The surface in play is a stretch of strands, adjoining helices and short loops on a DksA C4-type domain-containing protein from Comamonas aquatica, and the binder covering it is an antibody Fv. Nothing here is measured in the laboratory: structures and binding effects alike are computational predictions.

Target sequence: MSAPLHPLLEDVQLECRNGWYNIVRVLCEQLQDQADRFGAPEPKVLEVKEKYGTLHFYANQCSQTQYALIELAEELSAHTCEVCGKAATLRRFGWLQTLCEEHAEDAGTC

Starting Fv: VH: EVQLVESGGGLVQPGGSLRLSCAASGFSVYKKGVHWVRQAPGKGLEWVAVIKPSELLTAYADSVKGRFTISADTSKNTAYLQMNSLRAEDTAVYYCARDLYSSNGGIAYWGQGTLVTVSS VL: DIQMTQSPSSLSASVGDRVTITCRASQDIKFHLAWYQQKPGKAPKLLIYSADELQSGVPSRFSGSGSGTDFTLTISSLQPEDFATYYCQQYDDYPWTFGQGTKVEIK

Backbone model:
């Protein structure tokens, strides 16, 4: 059994594709750093998923700074291929997806 | 300081059109987007539409789909609600609004509201 | 679409009373629930988000609880300024939807 991307995600199922895993991991590291070094609350992560082509990272018990970090990560996902993590754009194929050129061609042939 | 100011409300006949404006300050409409929420006289709140330009996202309540179009002019930091084929049940105070933390909050910032009356 | 049902539709209470309002979602919305207070002629005011997180500037007598489909707003000791209409609202999926409201009146 593999370890979670970060201890903050121990009880959370990631409902997104692998292309955003680095965004999620780095976000969790920064949320924890705010708690460890800057007196922010210990965040409680509730749900992590793809929705309408972008990352949705739901948490409570966060400072204003921690919520700003979450918003940055969610915005970065709009420019990051949800499949592979390469540079990407939001695209509409019946619903919104953020895909690089290569993976957009695969989705478009469906 | 986040502020939202609606304008463009008024009296219109059924079948008519009206465009509401929402001038925003203290945040980027491009990044954060805008919601419209309405309240008919003596009634509860009804969410109407959202635009989040950076996410290419628009969504509408079923009651207004096909008749209302939400849009934004990000250079003016302003959102619009184009209302066509208006009906008596569209009579309401219309609020423009912004969520608190995107995915992690409800609607924290509200304008003062603008009244739309649809009556012959 | 996710339906939100509040109970009761109205209630009468005295200053100092404990008030409880419930909200039920037609499907699992996790913690994606907000509570609002609205006074006549005013825009709604956000009280609670994420089911139990108190918004900045909201008195600690307000609290929220629940997850999934059943949620509760509690006012531990009603104050004169708390006589208003309260709405729950889900933000789990579009279209976002509100409950029909609960009017809290002075007894």
């Amino acid at each position: 059994m593999s370890a979670p991307l970060h201890p903050l995600l121990e009880d959370v199922q990631l409902e997104c594709r692998n292309g955003w895993y680095n965004i999620v991991r780095v976000l969790c590291e920064q949320l924890q750093d705010q708690a460890d070094r800057f007196g922010a609350p210990e965040p409680k992560v509730l749900e992590v998923k793809e929705k309408y082509g972008t990352l949705h990272f739901y948490a409570n018990q966060c400072s204003q700074t921690q919520y700003a970090l979450i918003e940055l990560a969610e915005e970065l996902s709009a420019h990051t291929c949800e499949v592979c993590g390469k540079a990407a754009t939001l695209r509409r194929f019946g619903w919104l997806q953020t895909l690089c050129e290569e993976h957009a061609e695969d989705a478009g042939t469906c | 300081e986040v502020q939202l100011v609606e304008s463009g409300g008024g009296l219109v006949q059924p079948g008519g059109s009206l465009r509401l404006s929402c001038a925003a300050s203290g945040f980027s409409v491009y990044k954060k987007g805008v919601h419209w929420v309405r309240q008919a006289p003596g009634k509860g709140l009804e969410w109407v539409a959202v635009i989040k330009p950076s996410e290419l996202l628009t969504a509408y309540a079923d009651s207004v789909k096909g008749r209302f179009t939400i849009s934004a002019d990000t250079s003016k930091n302003t959102a619009y609600l184009q209302m066509n084929s208006l009906r008596a049940e569209d009579t309401a105070v219309y609020y423009c609004a912004r969520d608190l933390y995107s995915s992690n909050g409800g609607i924290a910032y509200w304008g003062q509201g603008t009244l739309v009356t649809v009556s012959s | 679409d996710i339906q939100m049902t509040q109970s009761p539709s109205s209630l009468s209470a005295s200053v100092g009373d404990r008030v409880t309002i419930t909200c039920r979602a037609s499907q699992d919305i996790k913690f994606h629930l907000a509570w609002y207070q609205q006074k006549p002629g005013k825009a709604p005011k956000l009280l609670i988000y994420s089911a139990d997180e108190l918004q900045s500037g909201v008195p600690s007598r307000f609290s929220g609880s629940g997850s999934g489909t059943d949620f509760t707003l509690t006012i531990s000791s009603l104050q004169p300024e708390d006589f208003a209409t309260y709405y729950c609202q889900q933000y789990d999926d579009y279209p976002w939807t509100f409950g029909q409201g609960t009017k809290v009146e002075i007894k």

Binder residues are marked HC (heavy chain) or LC (light chain) and numbered sequentially along each chain; unmarked residues belong to the target. Each variant is built on, and compared with, the best design so far, called the incumbent.

## An aspartate in CDR-L3

LC Asp93 hydrogen-bonds to Tyr52, in a target loop. What happens when LC D93M puts a flexible, nonpolar side chain there?

Predicted binding is much weaker, and the variant has no reliable docking position. Methionine is a poor hydrogen-bond partner, so this site probably needs the polar contact.

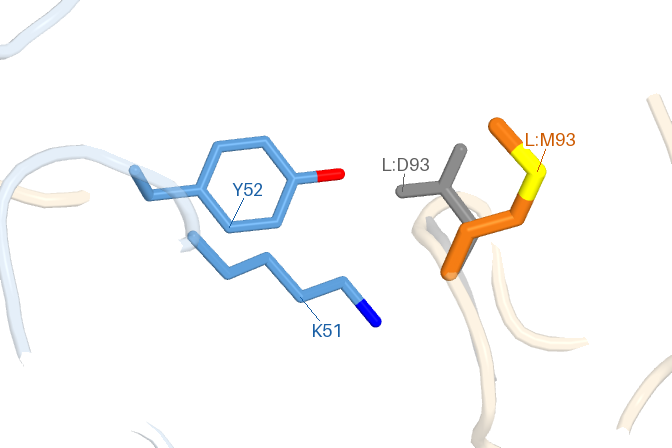
LC D93M near Lys51 and Tyr52, with the old side chain gray, the new one orange and target residues blue. Only one of the repeated predictions is pictured each time, with dashes for its possible hydrogen bonds; the text goes by what most predictions agree on, which may be fewer bonds.

## Rearranging the aromatics

HC Leu57 rests on Tyr52 and HC Tyr101 on Tyr67, while HC Ser103 touches Tyr58 and hydrogen-bonds to His56 and Glu74. How do HC L57Y, Y101E and S103W fare together?

The modelled interaction gets far weaker, leaving no trustworthy pose. Tryptophan may overfill the serine's space, or the new glutamate may be repelled by nearby Glu71; the effects cannot be separated.

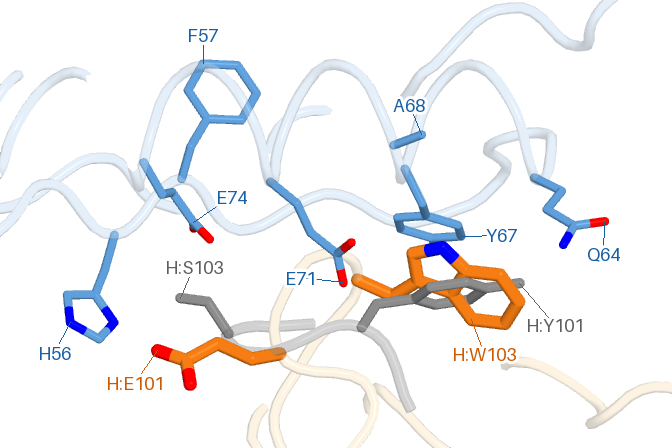
HC S103W and Y101E among His56, Tyr67, Glu71 and Glu74.

## Edits across both chains

HC Lys32 forms a salt bridge with Glu71, and HC Glu55 grazes Thr54, Leu90 and Leu96. HC Leu56 lies against Leu90, with a backbone hydrogen bond to Arg92, and LC His32 meets Tyr58. What follows from HC K32R, E55N and L56F with LC H32S?

Predicted binding is weaker, and the placement is uncertain. Arginine keeps the charge, but altered shapes at any of these sites could spoil the fit.

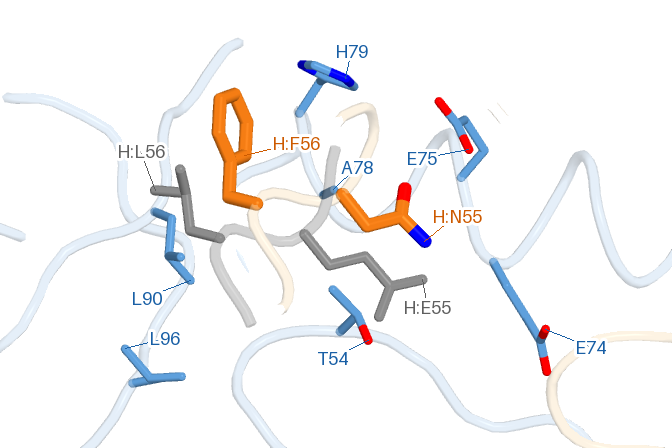
HC L56F and E55N near Thr54, His79, Leu90 and Leu96.

## A ring at HC 56

What does HC L56Y do alone, replacing the leucine that contacts Leu90 and Arg92?

The modelled interaction is about unchanged, so the incumbent stays. Tyrosine touches Leu90 and His79, and HC Ser54 meets Glu75, but the bond to Arg92 disappears. Gains and losses seem to cancel.

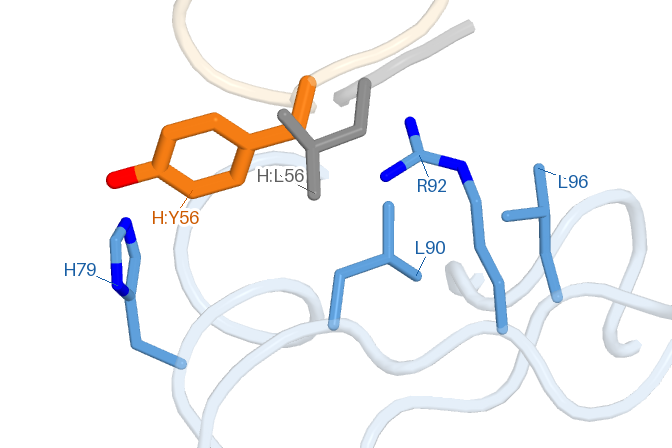
HC L56Y beside His79, Leu90 and Arg92.

## Phenylalanine at HC 55

HC Glu55 only brushes Thr54, Leu90 and Leu96. What comes of trading its charge for a ring with HC E55F?

Predicted binding is stronger, and this variant becomes the incumbent. The ring settles against Thr54, Glu75 and Ala78. It probably helps both by burying surface and by removing a negative charge near Glu74 and Glu75.

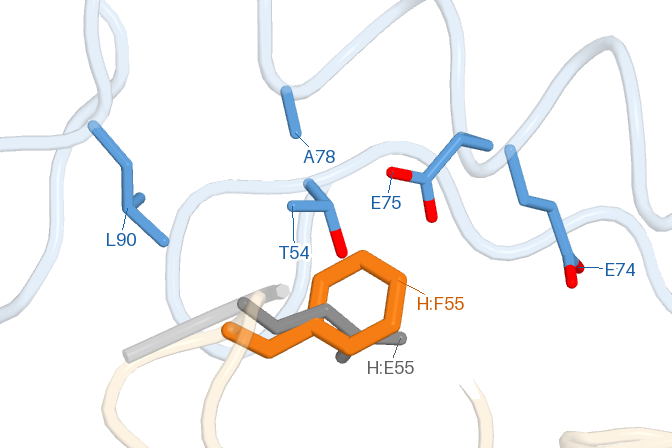
HC E55F with Thr54, Glu75 and Ala78.

## The second loop of each chain

HC Phe55 now covers Thr54, Glu75 and Ala78, and HC Leu57 contacts Tyr52. LC Ser50 skims Asn60 and Tyr67, while LC Glu53 touches Asn60 and bonds to the Gln61 backbone. Where do HC F55Y and L57F with LC S50Q and E53R lead?

The modelled interaction gets weaker. HC Phe57 adds Leu90 and Leu96, and LC Gln50 bonds to the Ala59 backbone. However, HC Tyr55 leaves Glu75, HC Leu56 loses Leu90 and Arg92, LC Arg53 makes scant contact, and HC Asp99 approaches the like-charged Glu71. The new contacts apparently cost more than they bring.

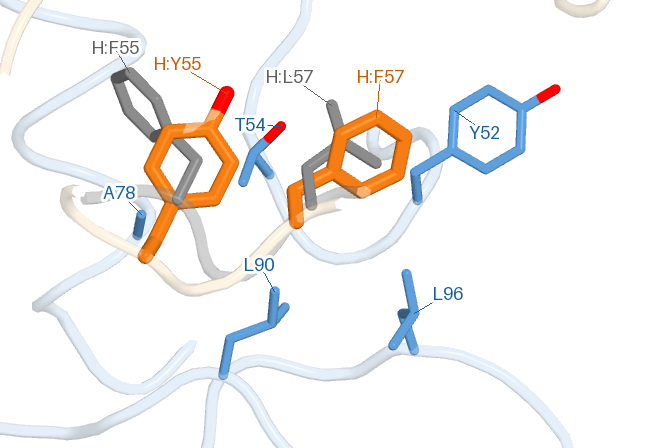
HC F55Y and L57F near Tyr52, Thr54, Ala78 and Leu90.

## A hydroxyl in CDR-L1

LC Phe31 leans on Leu46, in a target strand. Does the hydroxyl added by LC F31Y matter?

Predicted binding hardly moves, and the edit is dropped. Tyrosine makes the same contact, and its hydroxyl finds no evident partner.

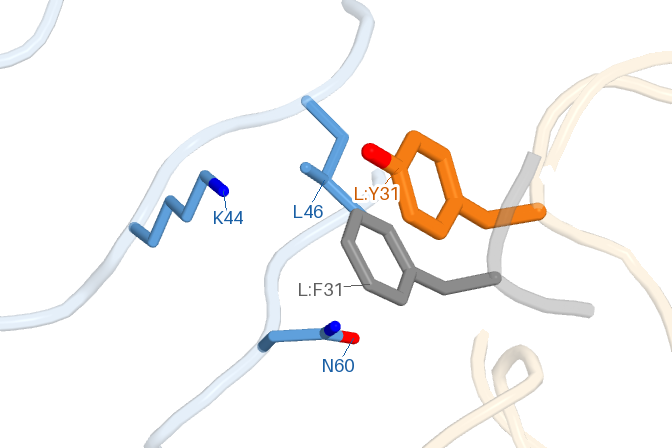
LC F31Y beside Leu46.

## Moving charges around

HC Lys32 pairs with Glu71, HC Ser103 sits against Tyr58, and LC Glu53 engages Asn60 and Gln61. What is the effect of HC K32F and S103D with LC E53V?

Predicted binding is far weaker, with no dependable pose. Removing a salt bridge while adding an acid near Glu74 plausibly clashes with this acidic helix, though no edit is isolated.

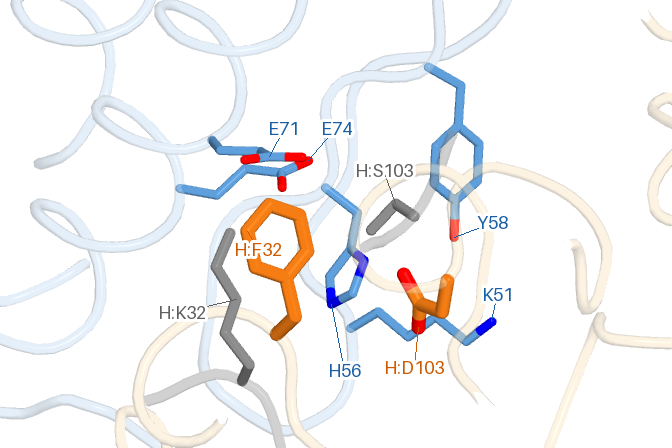
HC S103D and K32F near His56, Tyr58, Glu71 and Glu74.

## Proline in CDR-L2

LC Asp52 makes only glancing contact with Asn60. How does the loop take the rigidity of LC D52P?

The modelled interaction stays level, and the incumbent holds. Proline is just as remote from the target, which probably explains the tolerance. LC Ser50 gains a hydrogen bond to Asn60, while LC Asp93 loses a salt bridge with Lys51.

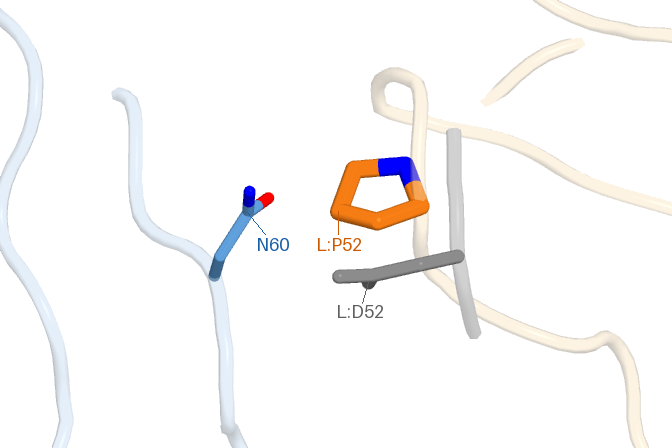
LC D52P next to Asn60.

## Histidine in CDR-H3

HC Tyr101 lies against Tyr67, on a target helix. What changes with the smaller ring of HC Y101H?

Predicted binding is essentially the same, so tyrosine stays. Histidine still meets Tyr67, suggesting that either ring serves. Elsewhere, contacts are gained at Glu47 and Asn60 and lost at Glu71, Gln61 and Tyr67.

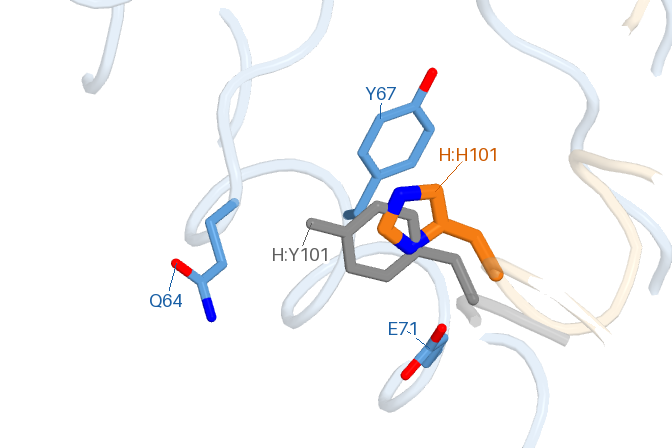
HC Y101H with Tyr67 and Glu71.

## Larger polar side chains

HC Ser54 scarcely reaches Leu90. HC Asn104 hydrogen-bonds to the backbone of Phe57 and Ala59 and touches Tyr67, and LC Glu53 holds Asn60 and Gln61. What results from HC S54Y and N104Q with LC E53Y?

The modelled interaction gets stronger, and these edits all carry forward. HC Tyr54 lies on Glu75 and hydrogen-bonds to His79, HC Gln104 preserves the asparagine's contacts, and LC Tyr53 rests on Asn60 and Gln61. HC Lys31 also gains a salt bridge to Glu75. The added grip on the helix is a likely reason, but credit cannot be assigned to one edit.

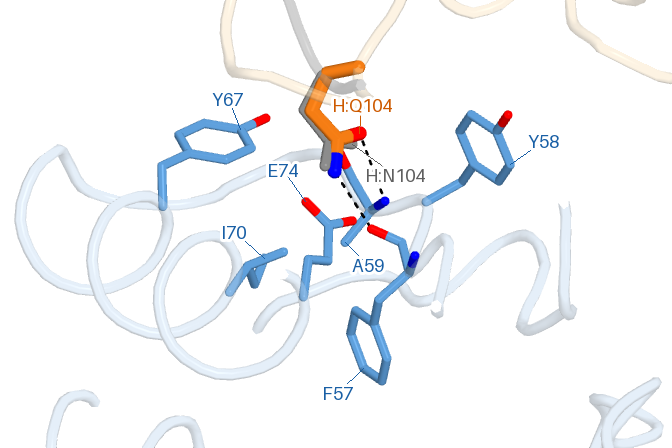
HC N104Q beside Phe57, Ala59 and Tyr67.

## Two light-chain rings

In this incumbent, LC Phe31 has no lasting contact, and LC Tyr53 covers Asn60 and Gln61. What if LC F31Q and Y53E replace both rings?

Predicted binding is weaker, although LC Gln31 touches Leu46 and bonds to Tyr58 through backbone, and LC Glu53 regains its bond to Gln61. The cost may lie elsewhere: HC Ser102 lets go of Glu71, and LC Asp92 nears the like-charged Glu47.

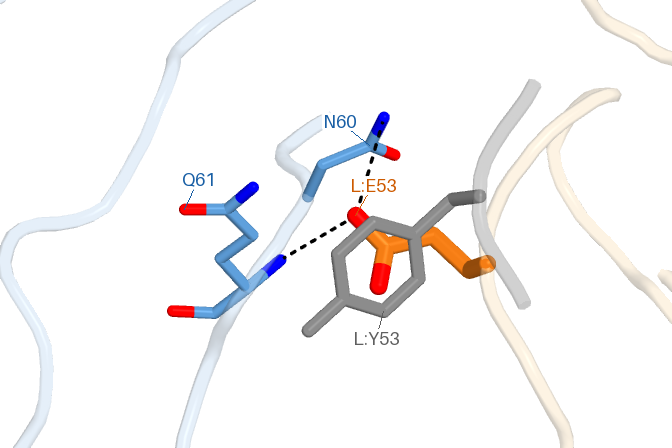
LC Y53E with Asn60 and Gln61.

## Changing size and polarity

HC Phe55 contacts Thr54 and Glu75, HC Leu57 and LC Tyr94 both meet Tyr52, and HC Gln104 bonds to the strand backbone. How does the interface respond to HC F55D, L57G and Q104L with LC Y94S?

The modelled interaction gets much weaker, and no convincing pose emerges. Several causes are plausible: Tyr52 loses cover, aspartate faces an acidic helix, and leucine's side chain cannot hydrogen-bond.

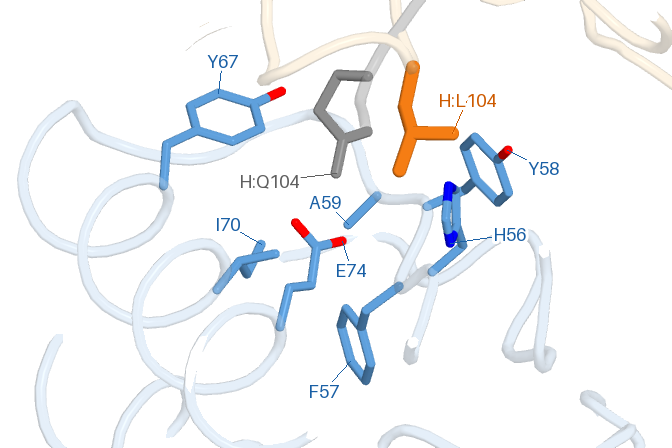
HC Q104L near Phe57, Ala59 and Tyr67.

## Leucine, isoleucine, threonine and glutamate

HC Lys31 pairs with Glu75, HC Leu57 touches Tyr52, LC Asp52 grazes Asn60, and LC Tyr53 lies over Asn60 and Gln61. What do HC K31L and L57I with LC D52T and Y53E produce?

Predicted binding is stronger, making this the incumbent. HC Leu31 and LC Thr52 have little contact, HC Ile57 keeps Tyr52, and LC Glu53 bonds to the Gln61 backbone. HC Tyr54 adds Ala78 and a bond to the Glu75 backbone, perhaps outweighing the lost salt bridge. LC Y53E has now appeared with opposite outcomes, so its own effect is unclear.

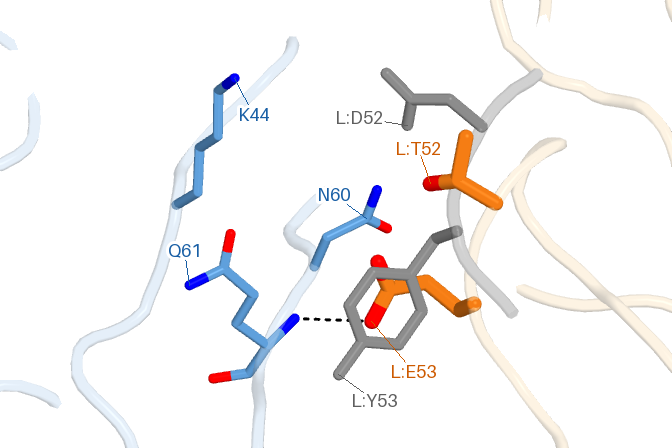
LC Y53E and D52T near Asn60 and Gln61.

## An acid and a base

HC Ile57 rests on Tyr52, and LC Ser50 hydrogen-bonds to Asn60. What happens when HC I57D and LC S50R make both charged?

Predicted binding is far weaker, and the docking is unreliable. Aspartate is probably a poor partner for the Tyr52 ring, and arginine may be too large for the serine's place.

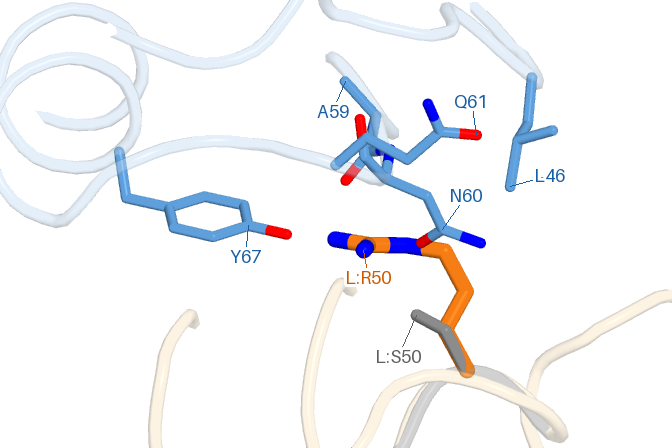
LC S50R among Ala59, Asn60 and Tyr67.

## Tyrosine, glycine and arginine

HC Lys32 bridges to Glu71, HC Leu56 contacts Leu90, Leu96 and Arg92, and LC His32 touches Tyr58. How do HC K32Y and L56G with LC H32R turn out?

The modelled interaction gets much weaker, without a credible pose. Tyrosine cannot form the salt bridge and glycine leaves the leucine patch bare; either could be responsible.

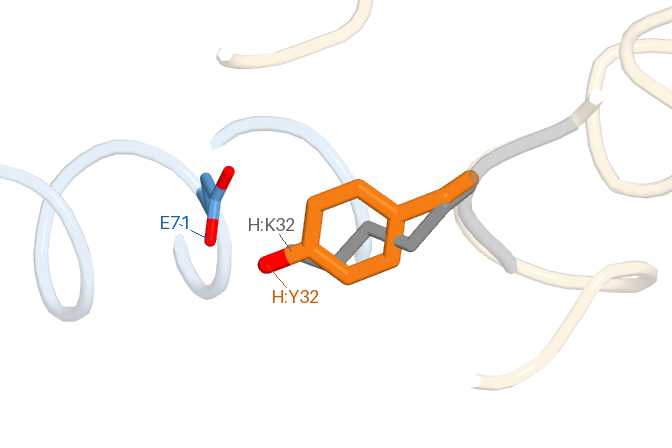
HC K32Y opposite Glu71.

## CDR-L1 and the framework

LC His32 sits on Tyr58, and the framework residue LC Tyr49 just reaches Tyr67. What does LC H32R do when paired with LC Y49M?

This time predicted binding is stronger, and both edits are kept. LC Arg32 retains Tyr58 and forms a salt bridge with Glu47, despite the positive Lys49 and Lys51 nearby, while LC Met49 fits against Tyr67. Either could drive the gain, and the previous variant's loss now looks more likely to stem from its heavy-chain edits.

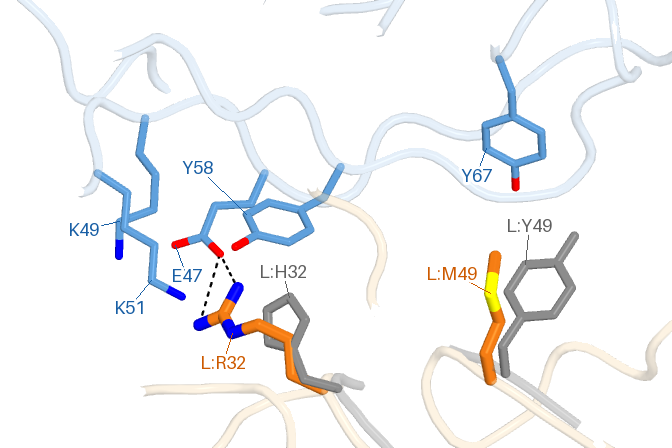
LC H32R and Y49M with Glu47, Tyr58 and Tyr67.

## A branched side chain at HC 54

HC Tyr54 spans Glu75 and Ala78, hydrogen-bonding to His79 and the Glu75 backbone. What does HC Y54I make of this site?

The modelled interaction gets weaker, and tyrosine stays. Isoleucine retains only the packing on Glu75, suggesting that the ring's reach and its hydroxyl matter.

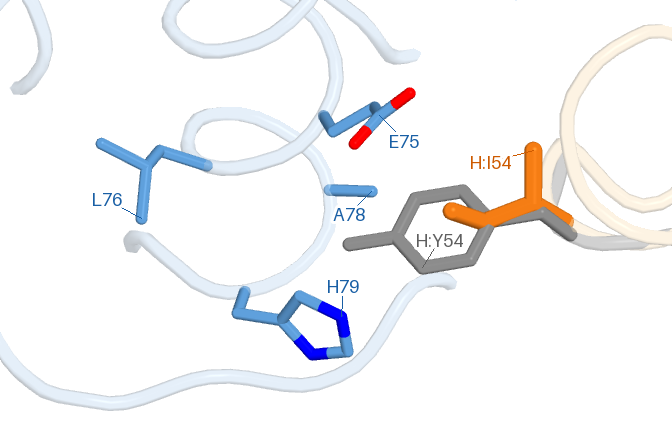
HC Y54I near Glu75, Ala78 and His79.

## What the target wants

The best design is the variant with LC H32R and Y49M, which also carries HC K31L, S54Y, E55F, L57I and N104Q and LC D52T. Its interface is confidently modelled, and predicted binding is much stronger than at the start.

Final Fv: VH: EVQLVESGGGLVQPGGSLRLSCAASGFSVYLKGVHWVRQAPGKGLEWVAVIKPYFLITAYADSVKGRFTISADTSKNTAYLQMNSLRAEDTAVYYCARDLYSSQGGIAYWGQGTLVTVSS VL: DIQMTQSPSSLSASVGDRVTITCRASQDIKFRLAWYQQKPGKAPKLLIMSATELQSGVPSRFSGSGSGTDFTLTISSLQPEDFATYYCQQYDDYPWTFGQGTKVEIK

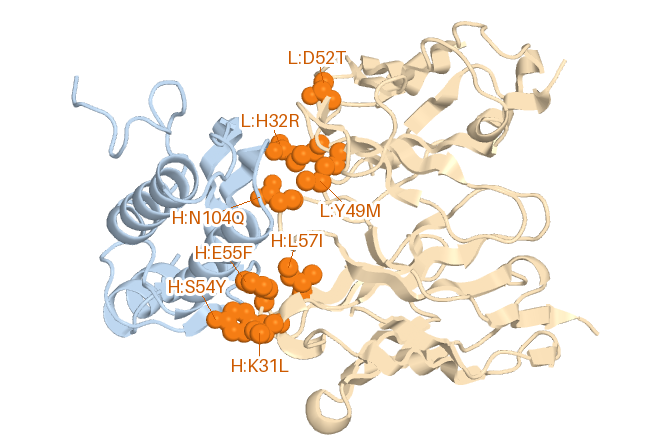
The final complex, with the target pale blue, the binder pale orange and side chains that differ from the start as orange spheres.

The predictions favor aromatic cover for the helix around Glu75: tyrosine at HC 54, bonding to His79, and phenylalanine at HC 55. They also favor aspartate at LC 93, facing Tyr52. These choices have support from single edits, as does tolerance for either tested ring at HC 101 and LC 31.

Combined edits give less certain support to lysine at HC 32 for Glu71, a small polar residue at HC 103, and an amide at HC 104 for the exposed strand backbone. The same goes for nonpolar bulk at HC 56 and HC 57, tyrosine at LC 94, serine at LC 50, and arginine at LC 32 paired with methionine at LC 49.

The predictions argue against placing acids near Glu71, Glu74 and Glu75, uncovering Tyr52 or the Leu90 patch, and trading well-placed hydrogen bonds for purely nonpolar side chains.